Substitutions in a minibinder against a Spirochaetota zinc-ribbon protein

The target is a zinc-ribbon domain-containing protein from a Spirochaetota bacterium: MVYFCQNCFKEIPPDATLCPFCGADIKKYDLQTFEDKLIHALHHPLPDTVNIAITVLGNIQSRKAVKPLKELFNKTSDPYIQKEILDALFAIGTKESIRFVKTMLAHTNVIVRKEAEMLVKKL

The starting minibinder is: QTAEELIAELEGLGSERAKERAAELRRESAEILAWFKDLIGRSELPEEIQKENAEAIESANRKNLRRRIAEIKKELQ

In silico complex, binder last:
């Protein structure tokens, strides 16, 4: 079984009480909900891990994730991450999240704009 | 179609570059899935919900692999 620090995402010994890399209290992070751990994983250094976290947050319709997802959208330059965020925000389906998707109809990147167009058609 | 079947199709192109990139994708995919397995296993989720999330993660991982393989095939041309 492989164990990871939920704060800095590095592999750690299974009996660690403190992360040897970032000093985080491992037990404290283990008490967080699955939803909160996924929201934190939006900061993972691997884009494919971030994409999976985005997808799962959309699937569980995490209302708590709407603000973090919008923040990540504005922070990243990766249009595939941005595309996945729009899909997740649409699945979550709050007024705020749908409004954000609609504003992306004017986005300059074709990948982002086409995804927003496709999603808005489903409304 | 499984993650391994997708990677094997890339590897089957036969070039040393394709085999190298396939090996990289295998390592990356395994590490990503191990991370999410650790996340689920240390969460207090009902068994049925753990299974649903594991399935969603596997599906999302295959989606990532399809995109990465398409990019790699374009590079190899």
């Amino acid at each position: 079984m492989v164990y990871f620090c939920q704060n800095c995402f590095k592999e750690i010994p299974p009996d660690a009480t403190l992360c040897p890399f970032c000093g985080a209290d491992i037990k404290k992070y283990d008490l967080q909900t699955f939803e909160d751990k996924l929201i934190h994983a939006l900061h993972h250094p691997l884009p494919d891990t971030v994409n999976i976290a985005i997808t799962v947050l959309g699937n569980i319709q995490s209302r708590k994730a709407v603000k973090p997802l919008k923040e990540l959208f504005n922070k990243t330059s990766d249009p595939y991450i941005q595309k996945e965020i729009l899909d997740a925000l649409f699945a979550i389906g709050t007024k705020e999240s749908i409004r954000f998707v609609k504003t992306m109809l004017a986005h300059t990147n074709v990948i982002v704009r086409k995804e927003a167009e496709m999603l808005v058609k489903k409304l | 179609q499984t993650a391994e079947e997708l990677i094997a199709e890339l590897e089957g192109l036969g070039s040393e570059r394709a085999k190298e990139r396939a090996a990289e994708l295998r390592r990356e995919s395994a590490e990503i899935l191990a991370w999410f397995k650790d996340l689920i296993g240390r969460s207090e989720l009902p068994e049925e919900i753990q299974k649903e999330n594991a399935e969603a993660i596997e599906s999302a991982n295959r989606k990532n692999l399809r995109r990465r393989i398409a990019e790699i095939k374009k590079e190899l041309q």

Every structure and every effect on binding described here comes from computation, not experiment.

The binder's Ala60, in helix 3, rests against the target's Ile52 and Thr55. Is there reason to worry about Ala60Ser? No, predicted binding improves, and this mutant becomes the incumbent. Serine keeps the same neighbors, so the contacts do not explain the gain, though a small hydroxyl may suit the partly polar surroundings.

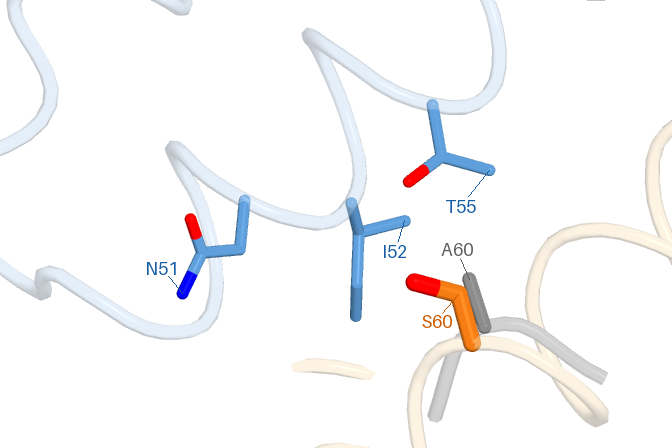
Ala60Ser beside the target's Asn51, Ile52 and Thr55, with the old side chain gray, the new one orange and target residues blue. The close-ups each come from a single predicted structure, whose polar contacts are dashed; only those that persist from model to model count as bonds in the text.

In helix 3, the binder's Asn64 hydrogen-bonds to the backbone of the target's Asp48. True or false: Asn64Ser is predicted to outperform the incumbent. False, it falls far behind. Serine only grazes Asp48, probably being too short for that bond, and the binder's Arg42 loses its hydrogen bonds to the target's Phe4 and Lys37.

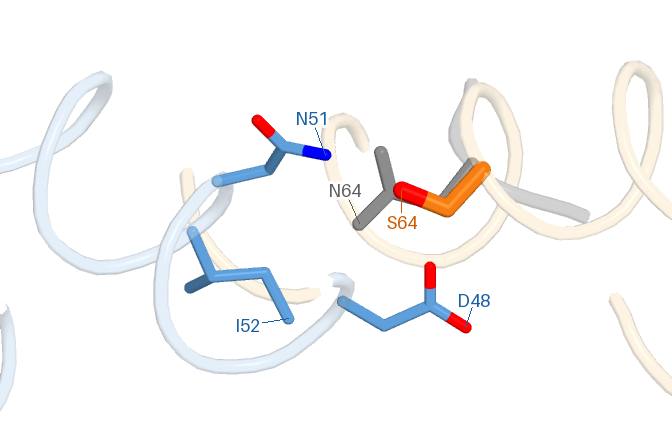
Asn64Ser with the target's Asp48, Asn51 and Ile52.

The binder's Leu39, in helix 2, nestles among the target's Phe34, Lys37 and Leu38. Does Leu39Phe outperform the incumbent in predicted binding? No, it does much worse. The ring keeps those partners and reaches the target's Gln6, but the binder's Arg42 loses its backbone bond to Lys37, suggesting that the bulk displaces nearby contacts.

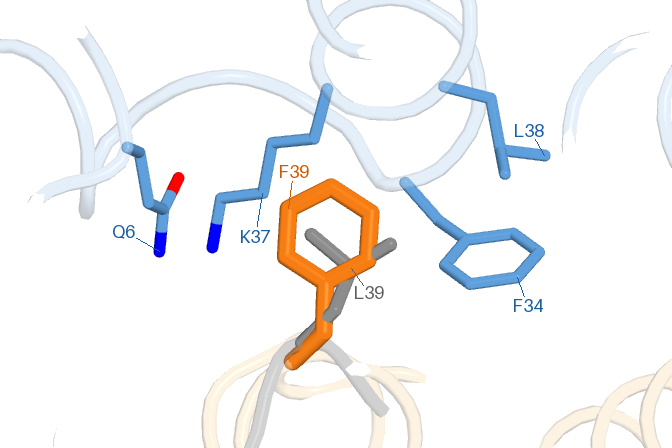
Leu39Phe with the target's Gln6, Phe34, Lys37 and Leu38.

The binder's Arg67, in helix 3, forms a salt bridge with the target's Asp48 and leans on Tyr80. Does Arg67Gln retain less predicted affinity than the incumbent? No, about the same, and it is not kept. Glutamine gives up the bridge but still meets Tyr80, so this charge appears dispensable.

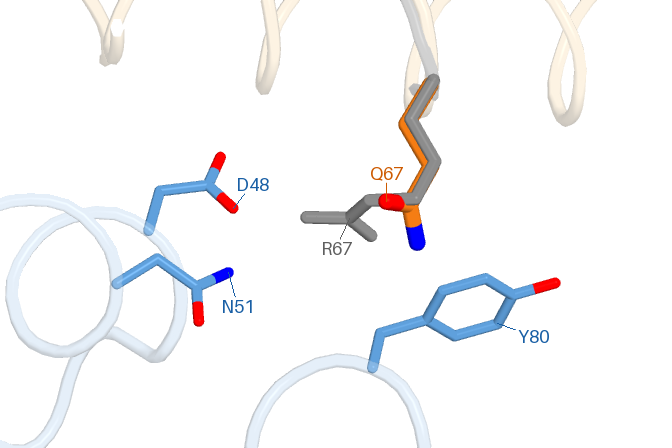
Arg67Gln with the target's Asp48, Asn51 and Tyr80.

From helix 2, the binder's Arg42 touches the target's Tyr3, forms a salt bridge with Asp30, and makes hydrogen bonds involving backbone atoms with Phe4 and Lys37. Would Arg42Val hurt the modelled grip? Yes, it weakens. Valine makes no lasting target contact, and the binder shifts, drawing its Ala34 and Trp35 off Phe4. Arginine's reach and charge probably anchor this end.

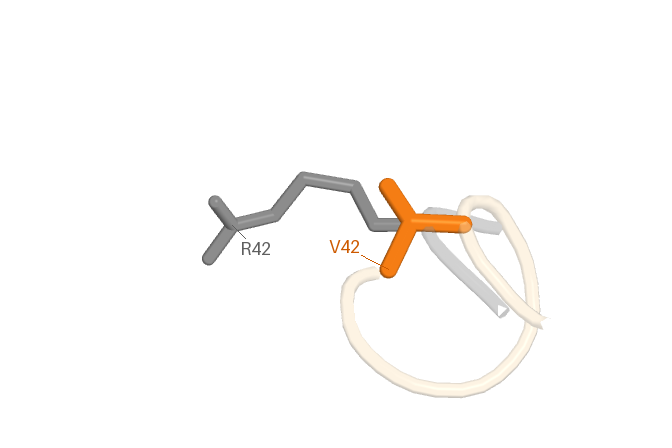
Arg42Val, with the old binder laid onto the new pose and no target residue close enough to draw.

The incumbent's Ser60 lies against the target's Ile52 and Thr55. What does Ser60Val do to predicted affinity? It lowers it sharply. Valine meets the same residues, but the binder's Phe36 leaves the target's Ala53, and its Arg42 loses the bond to Lys37. The space seems to admit alanine or serine but not a branched side chain.

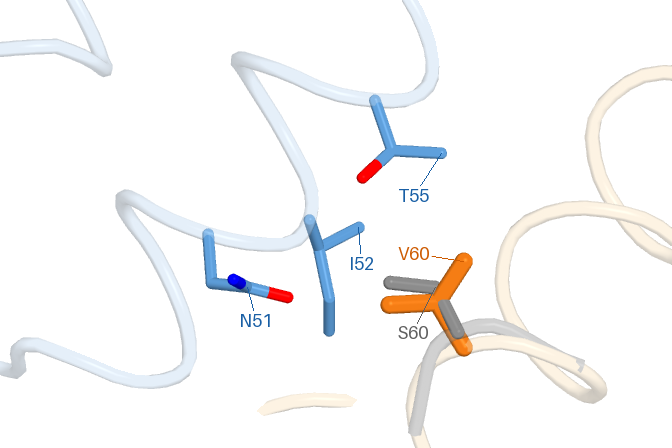
Ser60Val with the target's Asn51, Ile52 and Thr55.

The binder's Leu45, in the loop between helices 2 and 3, touches the target's Phe34. Is Leu45Phe cause for concern? Yes, binding is predicted to worsen greatly. The new ring still meets Phe34, but the binder's Arg42 loses its hydrogen bonds to the target's Phe4 and Lys37. A larger residue may pry this region open.

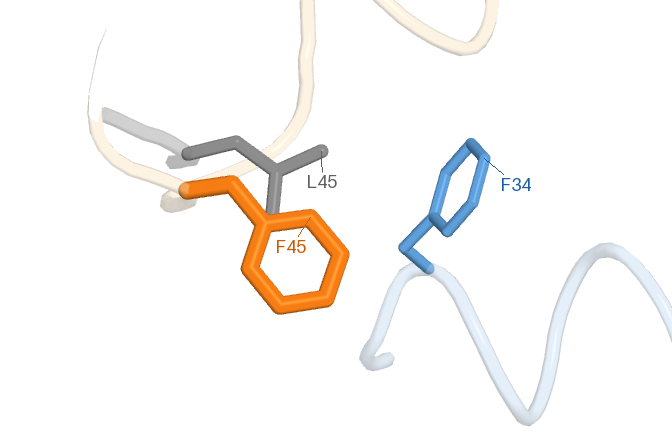
Leu45Phe with the target's Phe34.

The binder's Asn64 still hydrogen-bonds to the target's Asp48 backbone. True or false: Asn64Tyr is expected to bind better than the incumbent. False, it does far worse. Tyrosine touches Asp48 and Asn51 without making that bond, and the binder's Ser60 loses contact with the target's Ile52. Together with the serine result, this suggests that asparagine's length and amide both fit the site.

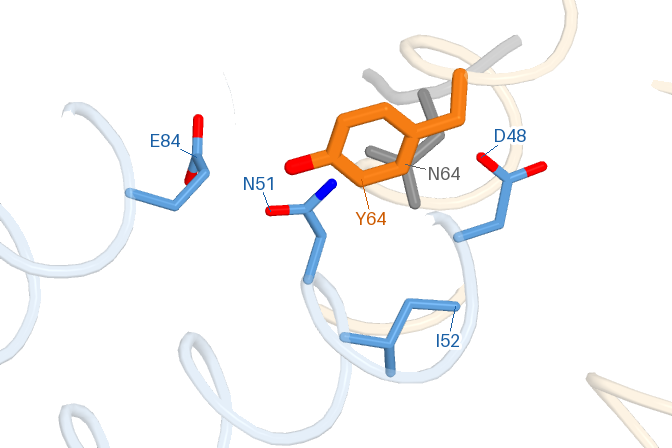
Asn64Tyr with the target's Asp48, Asn51, Ile52 and Glu84.

In helix 2, the binder's Asp38 lies along the target's Tyr3 and Phe4 and hydrogen-bonds to the Phe4 backbone. Does Asp38Phe beat the incumbent in predicted binding? No, it underperforms. Phenylalanine adds contact with the target's Gln6 but cannot form the bond, and the binder's Arg42 also loses its bond to Phe4. This exposed backbone apparently prefers polar partners.

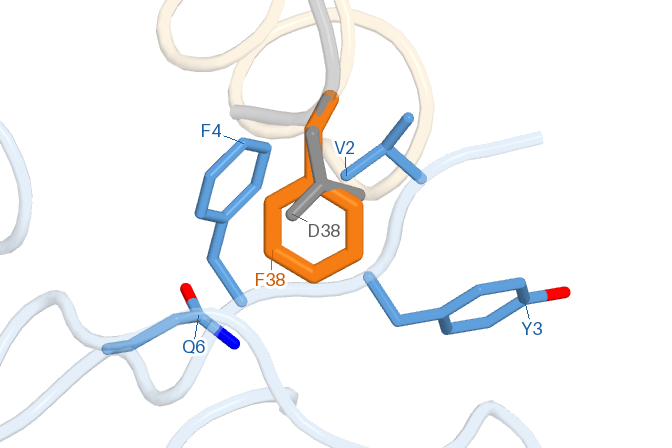
Asp38Phe with the target's Val2, Tyr3, Phe4 and Gln6.

The binder's Trp35, in helix 2, sits against the target's Phe4, Phe9 and Ala41. Does Trp35Phe have less predicted affinity than the incumbent? No, it has more, and becomes the new incumbent, keeping Ser60. Phenylalanine retains those partners and also meets His44 and Thr49. The binder's Phe36 now reaches the target's Leu38, its Ile57 reaches Val56, and its Ser43 hydrogen-bonds to Lys37. The smaller ring probably lets the binder settle closer.

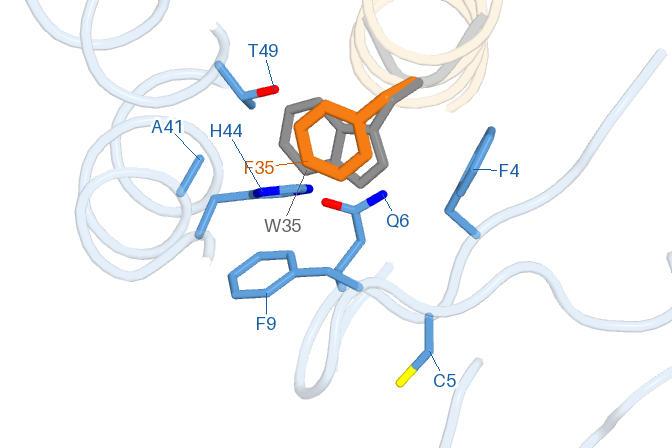
Trp35Phe amid the target's Phe4, Phe9, Ala41, His44 and Thr49.

The binder's Glu31, in helix 2, just brushes the target's Phe4. Would Glu31Met loosen the modelled grip? No, it holds steady, and the incumbent stays. Methionine makes fuller contact with Phe4, but this spot may be too peripheral to matter.

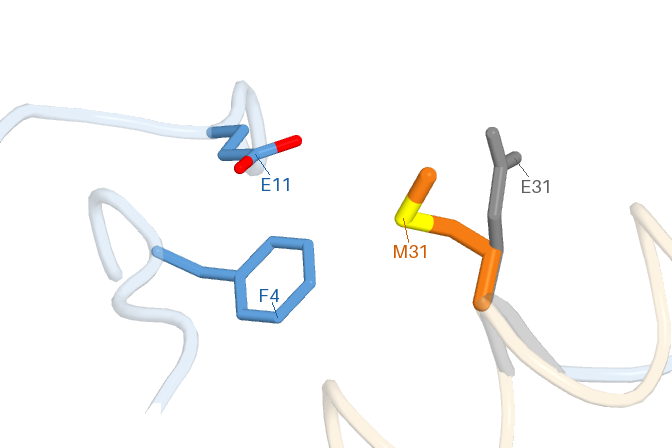
Glu31Met with the target's Phe4 and Glu11.

The binder's Lys51, in helix 3, has no consistent target partner. What does Lys51Arg do to predicted affinity? Nothing meaningful, and it is set aside. Arginine preserves the charge and likewise stays clear of the target.

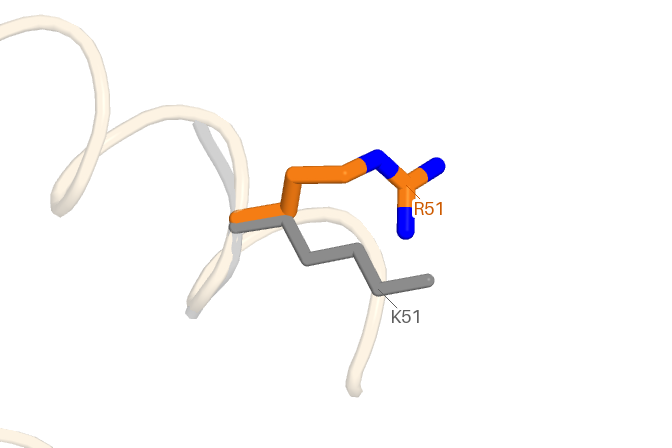
Lys51Arg, with no target residue near enough to draw.

The binder's Lys19, early in helix 2, lies away from the target. Might Lys19Leu spoil predicted binding? No, it seems to leave it alone, and the incumbent stands. Leucine finds no partner either, so the lost charge probably matters little to the interface.

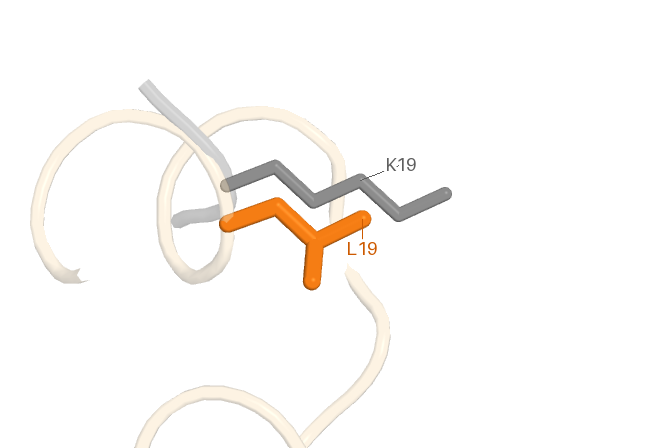
Lys19Leu, with no target residue within drawing range.

The binder's Ala54, in helix 3, makes no stable contact with the target. True or false: Ala54Ser is predicted to outperform the incumbent. False, the two roughly tie, and alanine stays. The added hydroxyl engages nothing on the target.

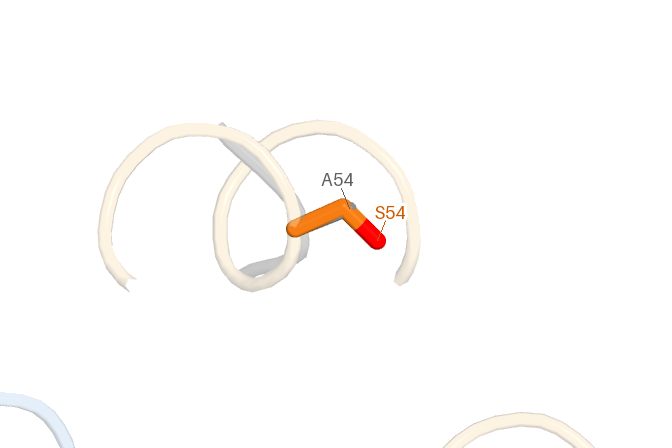
Ala54Ser, with no target residue close enough to show.

The binder's Phe36, in helix 2, covers the target's Leu38, Thr49, Ile52 and Ala53. Does Phe36Gln surpass the incumbent in predicted binding? No, it is far worse. The mutant cannot be placed reliably on the target, so its contacts are unknown. A polar amide is probably a poor replacement for a ring on this largely hydrophobic patch.

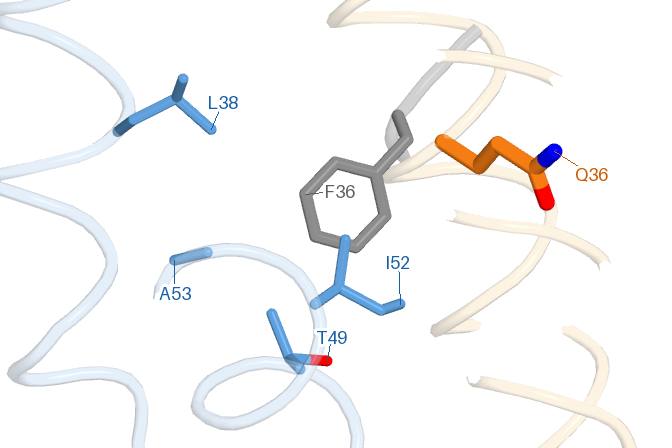
Phe36Gln with the target's Leu38, Thr49, Ile52 and Ala53.

In the loop, the binder's Ser43 touches the target's Phe34 and hydrogen-bonds to Lys37. Does Ser43Ile retain less predicted affinity than the incumbent? Yes, much less. Isoleucine contacts Thr33, Phe34 and Lys37, but both it and the binder's Arg42 lack the former bonds to Lys37. The site likely needs a small hydroxyl-bearing residue.

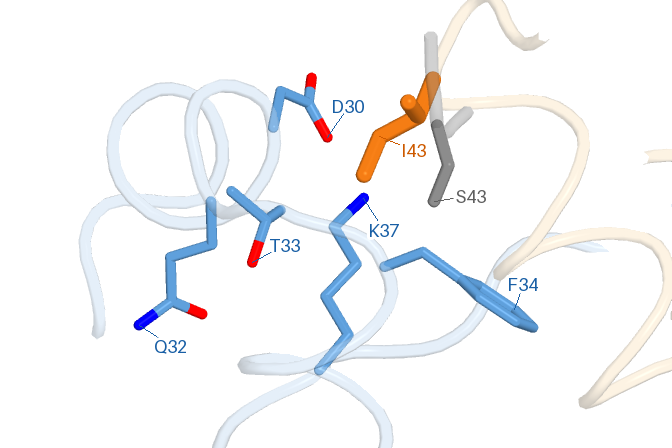
Ser43Ile with the target's Asp30, Thr33, Phe34 and Lys37.

The binder's Ile32, in helix 2, skims the target's Asp48, Thr49 and Ile52. Would Ile32Leu hurt the modelled grip? Yes, it weakens. Leucine engages these residues more fully and no other contact is lost, so the contacts leave the decline unexplained.

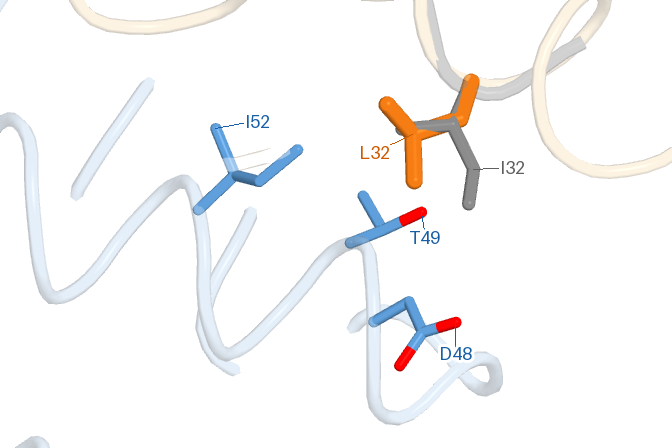
Ile32Leu with the target's Asp48, Thr49 and Ile52.

The binder's Arg68, in helix 3, forms a salt bridge with the target's Asp48. What does Arg68Met do to predicted affinity? It lowers it greatly. Methionine touches Asp48 but offers no charge, and the binder's Ser43 loses its bond to the target's Lys37. Given how well Arg67Gln is tolerated, Arg68 seems to be Asp48's more important charged partner.

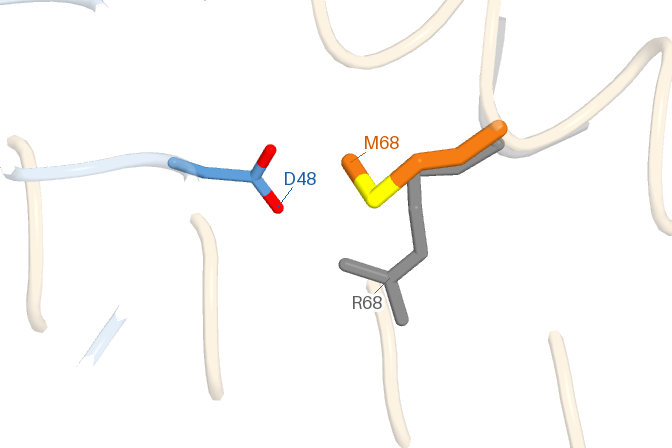
Arg68Met with the target's Asp48.

The binder's Ser43 remains beside the target's Phe34, hydrogen-bonded to Lys37. Should Ser43Asp be a worry? Yes, predicted binding is far worse. Aspartate bonds to the Phe34 backbone instead of pairing with Lys37, and the binder's Arg42 loses its own Lys37 bond. As with isoleucine, a larger residue seems to upset this arrangement, so polarity alone is not enough.

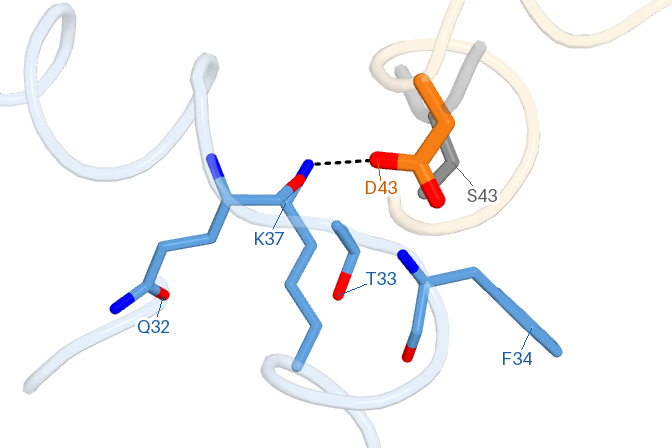
Ser43Asp with the target's Gln32, Thr33, Phe34 and Lys37.

The best design carries Trp35Phe and Ala60Ser and is predicted to bind better than the starting one: QTAEELIAELEGLGSERAKERAAELRRESAEILAFFKDLIGRSELPEEIQKENAEAIESSNRKNLRRRIAEIKKELQ

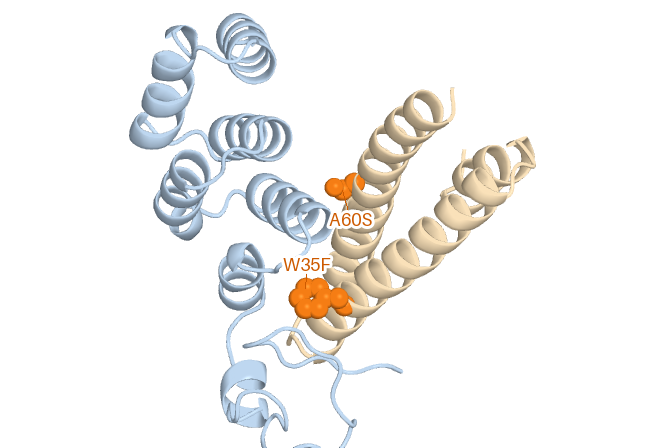
The final complex, with the target pale blue, the binder pale orange and the side chains that differ from the start as orange spheres.

For this target, the predictions favor hydrophobic side chains of well-matched size. Binder position 35 does better with phenylalanine than tryptophan against the target's Phe4, Phe9 and Ala41, and the binder's Phe36 suits the patch around the target's Leu38 and Ile52. Leucines at binder positions 39 and 45 fit the target's Phe34, isoleucine is preferred at 32, and position 60 should stay small, ideally serine.

The predictions also favor specific polar anchors on the binder: Asp38 and Arg42 for the target's Phe4 backbone, Arg42 again for Asp30, Ser43 for Lys37, and Asn64 and Arg68 for Asp48. Binder positions 19, 31, 51, 54 and 67 tolerate the substitutions tried. The changes to avoid are extra bulk at 39, 43, 45 or 60, a polar residue in place of Phe36, and trading an anchor's hydrogen bond or salt bridge for nonpolar contact.